User: How does this 93-residue minibinder sit on its target, a bacterial 7,8-dihydroneopterin aldolase?

Target: MARHPDDPEDDLFGDEELDPDEDAEDLEPVVTVEISGLSVFTHHGVEEAERQVGQRLVFDVSFAVGASDATVTDRVEDTVDYADAAQQVLLVAQERSYRTLERLCSVVADRMIEHYGAEAVTVRAAKPEPPMPVSVDEVAVEVHRERA

Starting design: SHMKFVEILLNAETKDDFQALYDEMMKTFDDLEERLKKVEGGEEAKVLKEQLKDLKDEFVLLVKQVKEKGVSEKLHDAARRIVLVLVWFIRQL

Folding the sequences together gives this model.
Amino acid sequence: MARHPDDPEDDLFGDEELDPDEDAEDLEPVVTVEISGLSVFTHHGVEEAERQVGQRLVFDVSFAVGASDATVTDRVEDTVDYADAAQQVLLVAQERSYRTLERLCSVVADRMIEHYGAEAVTVRAAKPEPPMPVSVDEVAVEVHRERA
Amino acid sequence: SHMKFVEILLNAETKDDFQALYDEMMKTFDDLEERLKKVEGGEEAKVLKEQLKDLKDEFVLLVKQVKEKGVSEKLHDAARRIVLVLVWFIRQL
């Protein structure tokens, strides 16, 4: 009983160029994870007193993960754990002090790349009650990073 | 150091704690106002004097609200912001 056809054109690749069963699940399933309005009390700043007093920051994090199969498989193990991602942002914001929001956002972005394999990350950190003598609704810094 | 009010703020839980905060902050406002009198004039110095006065007035109103309504997380957060702006003024002067 012969299972394989007698294809004489096969070099060392066999049926590679004749692979008709490209799986629909492989059609570039790009998923963007967005965590919006993550409020964290933090201790960042140039001045020691500023770090001691602390202030609330609001994070918006958006990161693209490639090769997410969950869009087809409907399996939780094929997803990013969104609660874990939010926890990682909180940990970065609270594990140590940074002098600038630019640096803080960059470290958050690095964590998303390193921990989840994110291909692109956008991190926004906002001061919803900015401590300045002029009245503004908020001050925010946004950093965008891409994996090289 | 003018930063005794920071430690008082961090430990403030009661109306009496906010009275202690008020007393220490008012000393700092008085000192900064005196420093601003010594700064040579110009539009920048005039703006800073007005901004410091506005901050002081905002703080007095906050403490009145604490005395009338009691301590709340919102009022404590408002105090945190005012303290941070005062720290900014100390750095400028």

Reply: All the structures and binding effects described here are computed, not measured. The binder leans mainly on helix 4. Its Arg80, Leu84 and Val87 cover a target patch around Phe41, Ala49 and Val53, while its Arg81, Val85, Trp88 and Phe89 follow the target loop from Glu129 to Pro133. Binder Arg91 forms a salt bridge with target Glu47, and helices 1 and 3 add further contacts. Each design is compared with the reference, meaning the best design so far.

User: Might the K27E design be expected to bind the target more poorly?

Reply: No, predicted binding is similar, so the starting design remains the reference. Position 27, on binder helix 2, has no lasting contact with the target as either lysine or glutamate. Elsewhere, binder Glu73 gains a salt bridge to target Arg56, and binder Met3 leaves target Ala49.

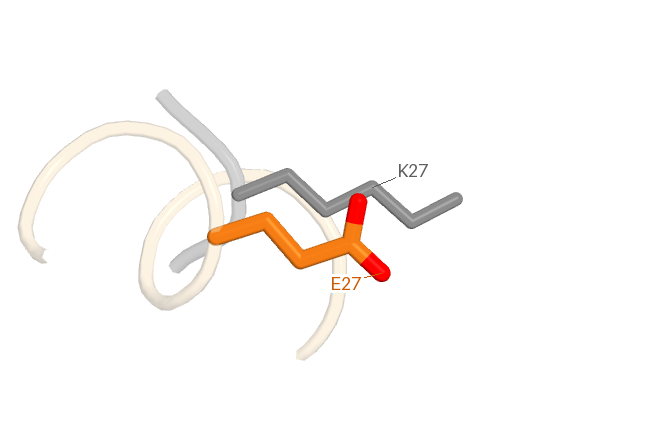
K27E is shown with the old side chain gray and the new one orange; target residues, blue in close-ups, are too distant to appear here. The close-ups each come from a single predicted structure, whose polar contacts are dashed; only those that persist from model to model count as bonds in the text.

User: Is the V6N design a stronger binder than the reference?

Reply: No, it is predicted to be weaker. Val6, on binder helix 1, rests against target Val53. Polar asparagine is probably a poor partner for that hydrophobic side chain, but the design cannot be placed reliably on the target, so its new contacts are unknown.

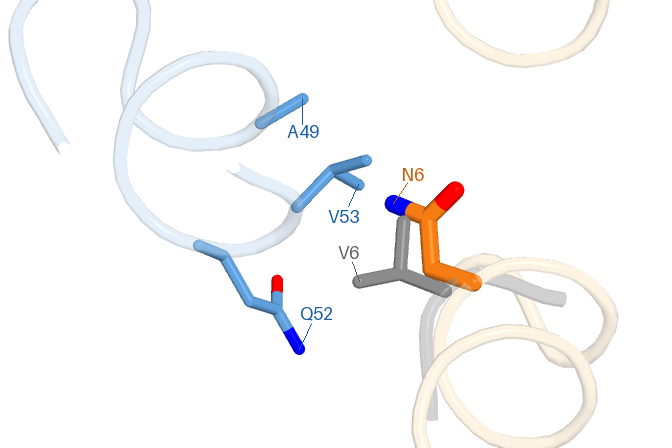
V6N is shown with target Ala49, Gln52 and Val53.

User: Evaluate the effect of A78R on affinity for the target.

Reply: Predicted affinity increases greatly, and this design becomes the reference. Ala78 on binder helix 4 makes no steady contact, whereas arginine reaches target Glu129, lies against it and forms a salt bridge. Binder Glu73 and Asp77 also gain salt bridges to target Arg56. This charge pairing seems to outweigh the loss of packing by binder Met3 and Val6, and of a hydrogen bond from binder Arg80 to the backbone of target Val53.

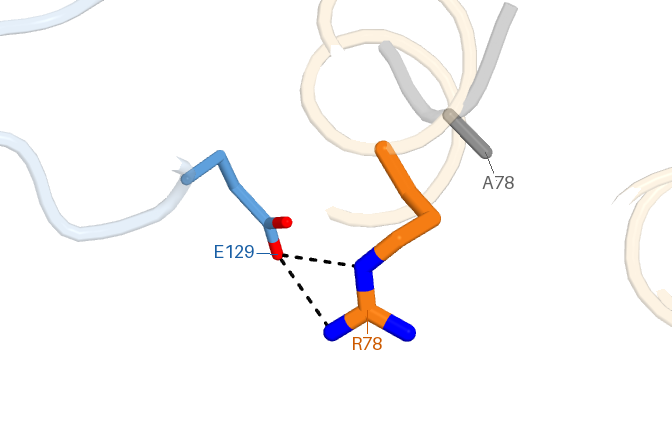
A78R is shown with target Glu129.

User: Would the Q51Y design be a stronger or a weaker candidate?

Reply: Much weaker, the prediction suggests. Gln51 on binder helix 3 sits against target Pro133. With tyrosine, no dependable bound arrangement emerges. The ring may be awkward to fit beside the target loop, though there are no contacts to confirm that.

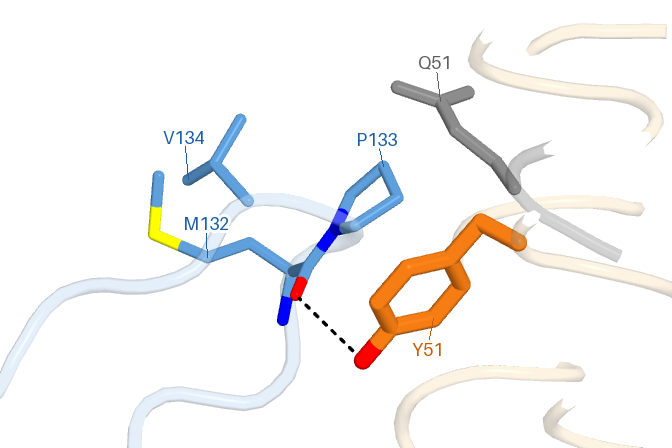
Q51Y is shown with target Met132, Pro133 and Val134.

User: Does R80E compromise binding relative to the reference?

Reply: Yes, modelled binding suffers severely. Arg80 on binder helix 4 lies across target Phe41 and Val53, and the glutamate design has no clear placement. Glutamate shortens the side chain and reverses its charge near the binder's acidic Asp77, and either change could contribute.

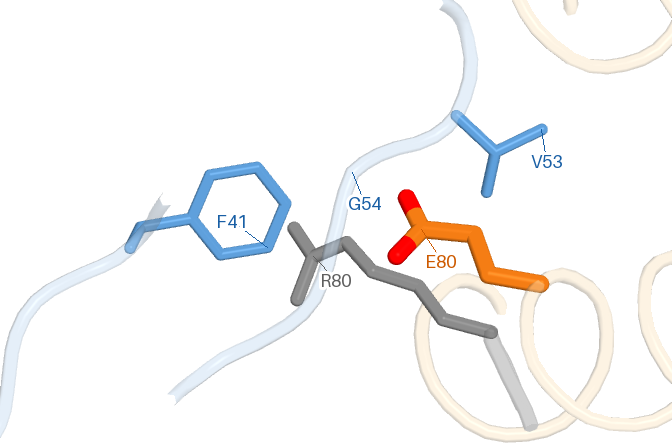
R80E is shown with target Phe41, Val53 and Gly54.

User: Might W88V be expected to weaken binding?

Reply: Yes, far poorer binding is expected. Trp88 on binder helix 4 packs against target Pro133, while valine touches target Pro131 instead. Some packing appears elsewhere, but both salt bridges to target Arg56 disappear. Aromatic rings pair well with proline, and a small valine probably cannot replace that broad surface.

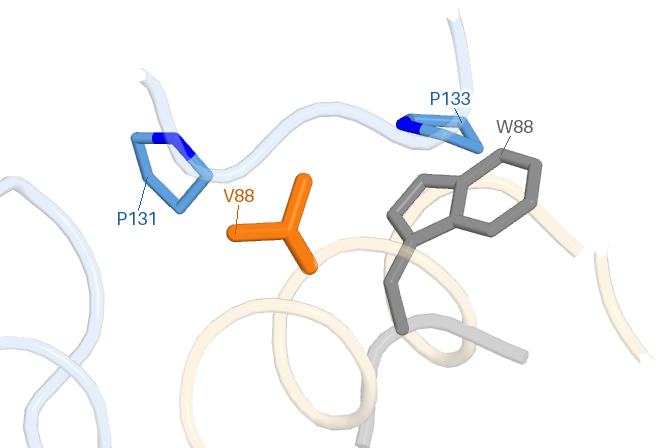
W88V is shown with target Pro131 and Pro133.

User: Is the R81K design a stronger binder than the reference?

Reply: No, it is predicted to be much weaker. Arg81 on binder helix 4 lies against target Glu129 and Pro130 and hydrogen-bonds to the Pro130 backbone. Lysine forms a salt bridge with Glu129 but loses Pro130, and the bridges to target Arg56 go too. Positive charge alone seems insufficient: arginine's flat tip, with its several hydrogen-bond donors, may suit the loop backbone better.

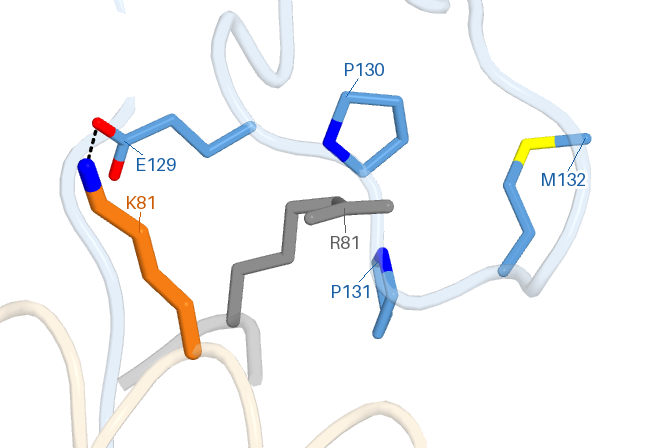
R81K is shown with target Glu129, Pro130, Pro131 and Met132.

User: Evaluate the effect of D77E on affinity.

Reply: Computed affinity decreases sharply. Asp77 on binder helix 4 pairs with target Arg56. Glutamate keeps that salt bridge, but its extra length brings it against target Glu129, another negative charge. Binder Arg78 stops packing on Glu129, and binder Glu73 loses Arg56. Repulsion plausibly unsettles this cluster of charges.

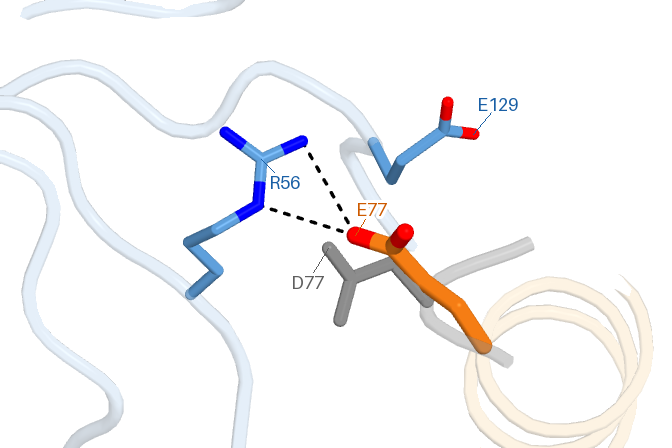
D77E is shown with target Arg56 and Glu129.

User: Would V85T make a stronger or a weaker candidate?

Reply: Neither; it is predicted to be about equivalent, and the swap is not kept. Val85 on binder helix 4 touches target Pro131, Met132 and Pro133. The similarly shaped threonine keeps only Met132 but adds a hydrogen bond to its backbone, which may offset the lost packing. Nearby, binder Arg81 trades its hydrogen bond to target Pro130 for a salt bridge to target Glu129.

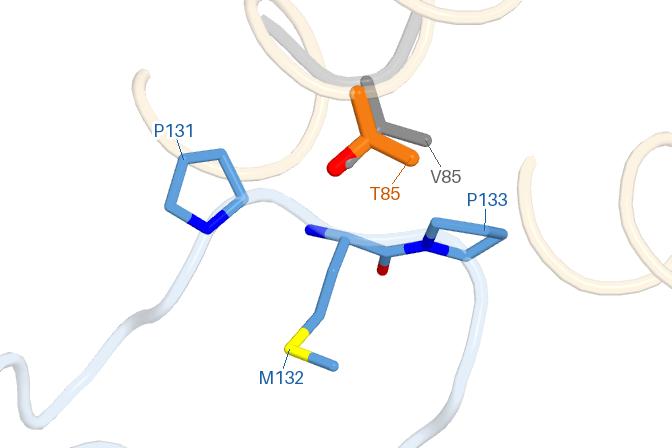
V85T is shown with target Pro131, Met132 and Pro133.

User: Does R80G compromise binding?

Reply: Yes, it is predicted to. Arg80 on binder helix 4 covers target Phe41 and Val53, whereas glycine only grazes Val53. Packing is also lost at binder Glu73 and Arg78. Glycine can loosen a helix, but since glutamate does badly here as well, the shared cause may be the loss of arginine's long, positive side chain.

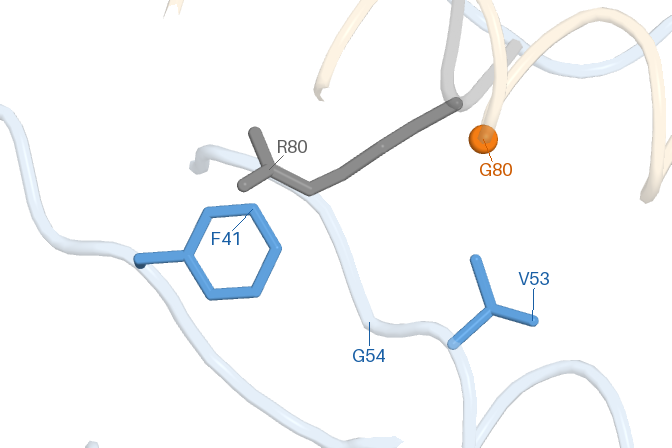
R80G is shown with target Phe41, Val53 and Gly54.

User: Might the L84V design be expected to bind more poorly?

Reply: No, it is expected to bind better, and L84V joins A78R in the reference. At this helix 4 position, leucine and valine both touch target Ala49, Glu50, Val53 and Pro131. The differences lie nearby: binder Val87 now meets target Ala49, and binder Arg81 gains target Pro131 and a salt bridge to target Glu129, while losing its backbone hydrogen bond. The shorter side chain may let the helix settle more snugly.

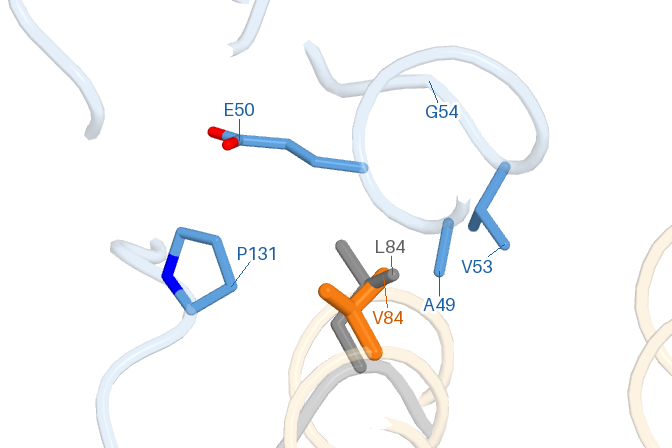
L84V is shown with target Ala49, Glu50, Val53, Gly54 and Pro131.

User: On this reference, does Q51Y give a stronger binder?

Reply: No, the prediction is a weaker one. Gln51 on binder helix 3 touches target Pro133, and tyrosine reaches both that residue and target Val134. The added contact does not explain the decline, but tyrosine is now disfavored in two different backgrounds.

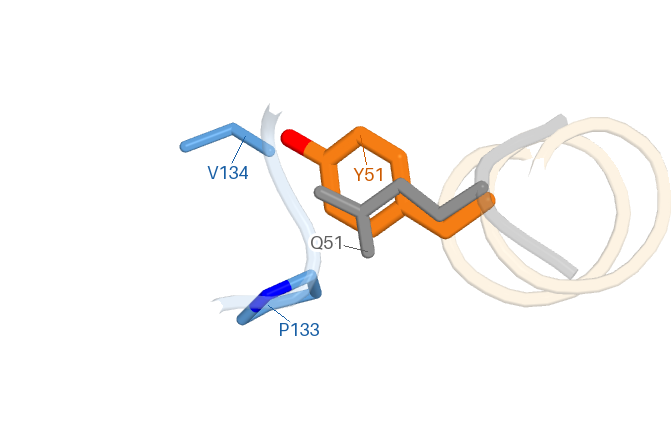
Q51Y is shown with target Pro133 and Val134.

User: Evaluate the effect of F59L on affinity.

Reply: Predicted affinity increases, and the swap is carried into the reference. Neither phenylalanine nor leucine at this helix 3 position stays in contact with the target, so the effect is presumably indirect, perhaps through the binder's own packing. Binder Arg81 now hydrogen-bonds to the backbones of target Pro130 and Met132, giving up its salt bridge to target Glu129 and its contact with target Pro131.

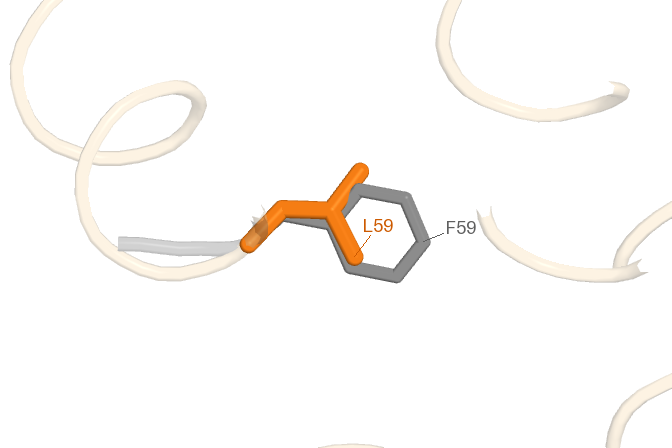
F59L is shown, with no target residue near enough to be drawn.

User: Would the E73W design be a stronger or a weaker candidate?

Reply: Weaker, going by the prediction. Glu73 on binder helix 4 forms a salt bridge with target Arg56. Tryptophan lies against the same arginine but has no charge, and its packing apparently does not make up for the lost ion pair.

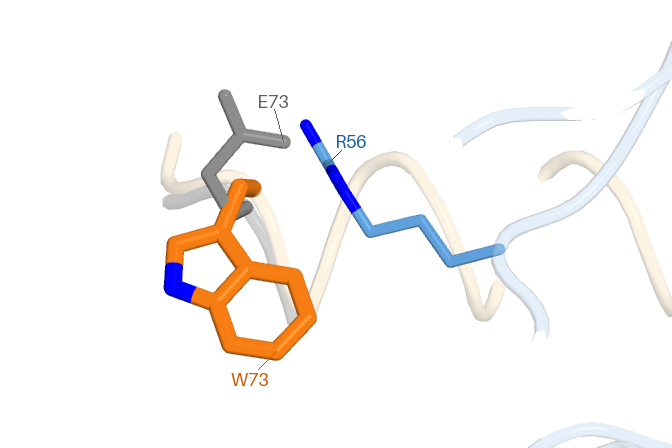
E73W is shown with target Arg56.

User: Does D77F compromise binding relative to the reference?

Reply: Yes, the computed loss is large. In this reference, Asp77 on binder helix 4 only brushes target Arg56 and Glu129. Phenylalanine packs against target Phe41 and Arg56, and binder Arg80 regains its hydrogen bond to the backbone of target Val53. Those gains do not account for the result. Taken with D77E, it suggests that this position tolerates larger side chains poorly.

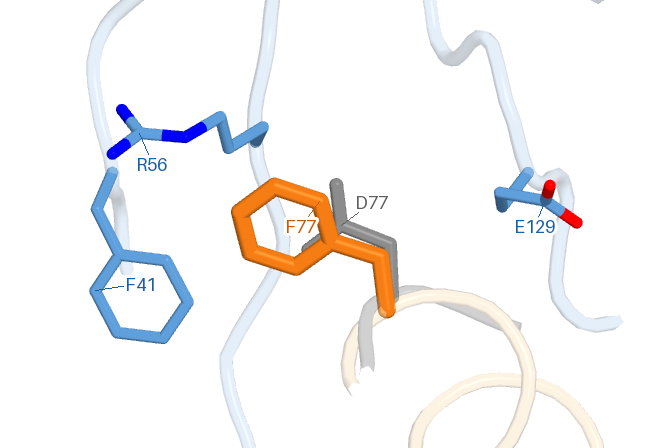
D77F is shown with target Phe41, Arg56 and Glu129.

User: Might L10N be expected to weaken binding?

Reply: Yes, poorer binding is expected. Leucine and asparagine at this helix 1 position both just skim target Gln52 and Val53, but with asparagine, binder Phe89 loses target Pro133. Asparagine is more polar and less suited to helices, so it may disturb the binder's fold.

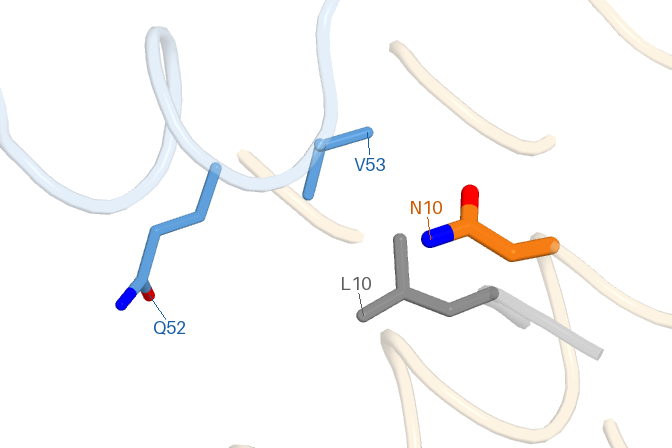
L10N is shown with target Gln52 and Val53.

User: Which design is best overall?

Reply: The F59L/A78R/L84V design, which is predicted to bind far better than the starting one and has a confidently modelled interface.

Final design: SHMKFVEILLNAETKDDFQALYDEMMKTFDDLEERLKKVEGGEEAKVLKEQLKDLKDELVLLVKQVKEKGVSEKLHDRARRIVVVLVWFIRQL

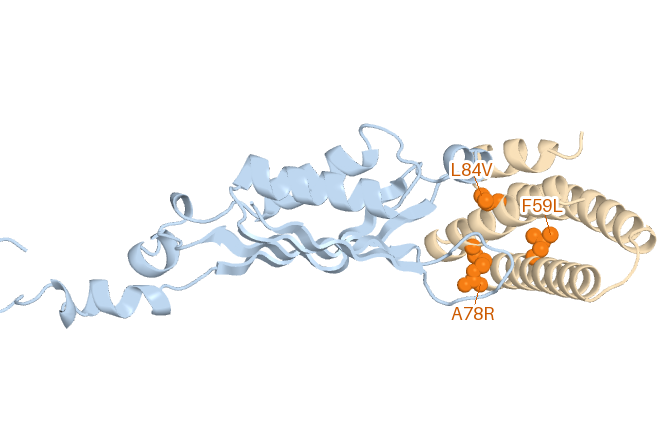
The whole final complex is shown with the target pale blue, the binder pale orange and the F59L/A78R/L84V side chains as orange spheres.

User: What does this target want from a binder?

Reply: The predictions favor an interface carried by helix 4, combining hydrophobic packing with matched charges. A compact Val84 fits between the target's Ala49 to Val53 helix and its Pro131, with binder Val87 and Leu9 also resting on that helix. Target Pro133 favors the broad ring of binder Trp88, accompanied by binder Phe89 and Gln51, while position 85 accepts valine or threonine.

The binder's arginines have distinct jobs: Arg78 pairs with target Glu129, Arg80 covers target Phe41 and Val53, and Arg81 hydrogen-bonds to the target loop's backbone. Binder Arg91 pairs with target Glu47, though no swap tests it. Facing target Arg56, the predictions favor an acidic Glu73 and a short Asp77. Away from the closest contacts, they prefer leucine to phenylalanine at binder position 59.

In the binder, they argue against shrinking Arg80 or Trp88, substituting lysine for Arg81, enlarging Asp77, and placing tyrosine at 51, tryptophan at 73 or asparagine at 6 or 10. Keeping a charge or adding a contact is not enough for predicted binding when the side chain's length and shape do not suit the site.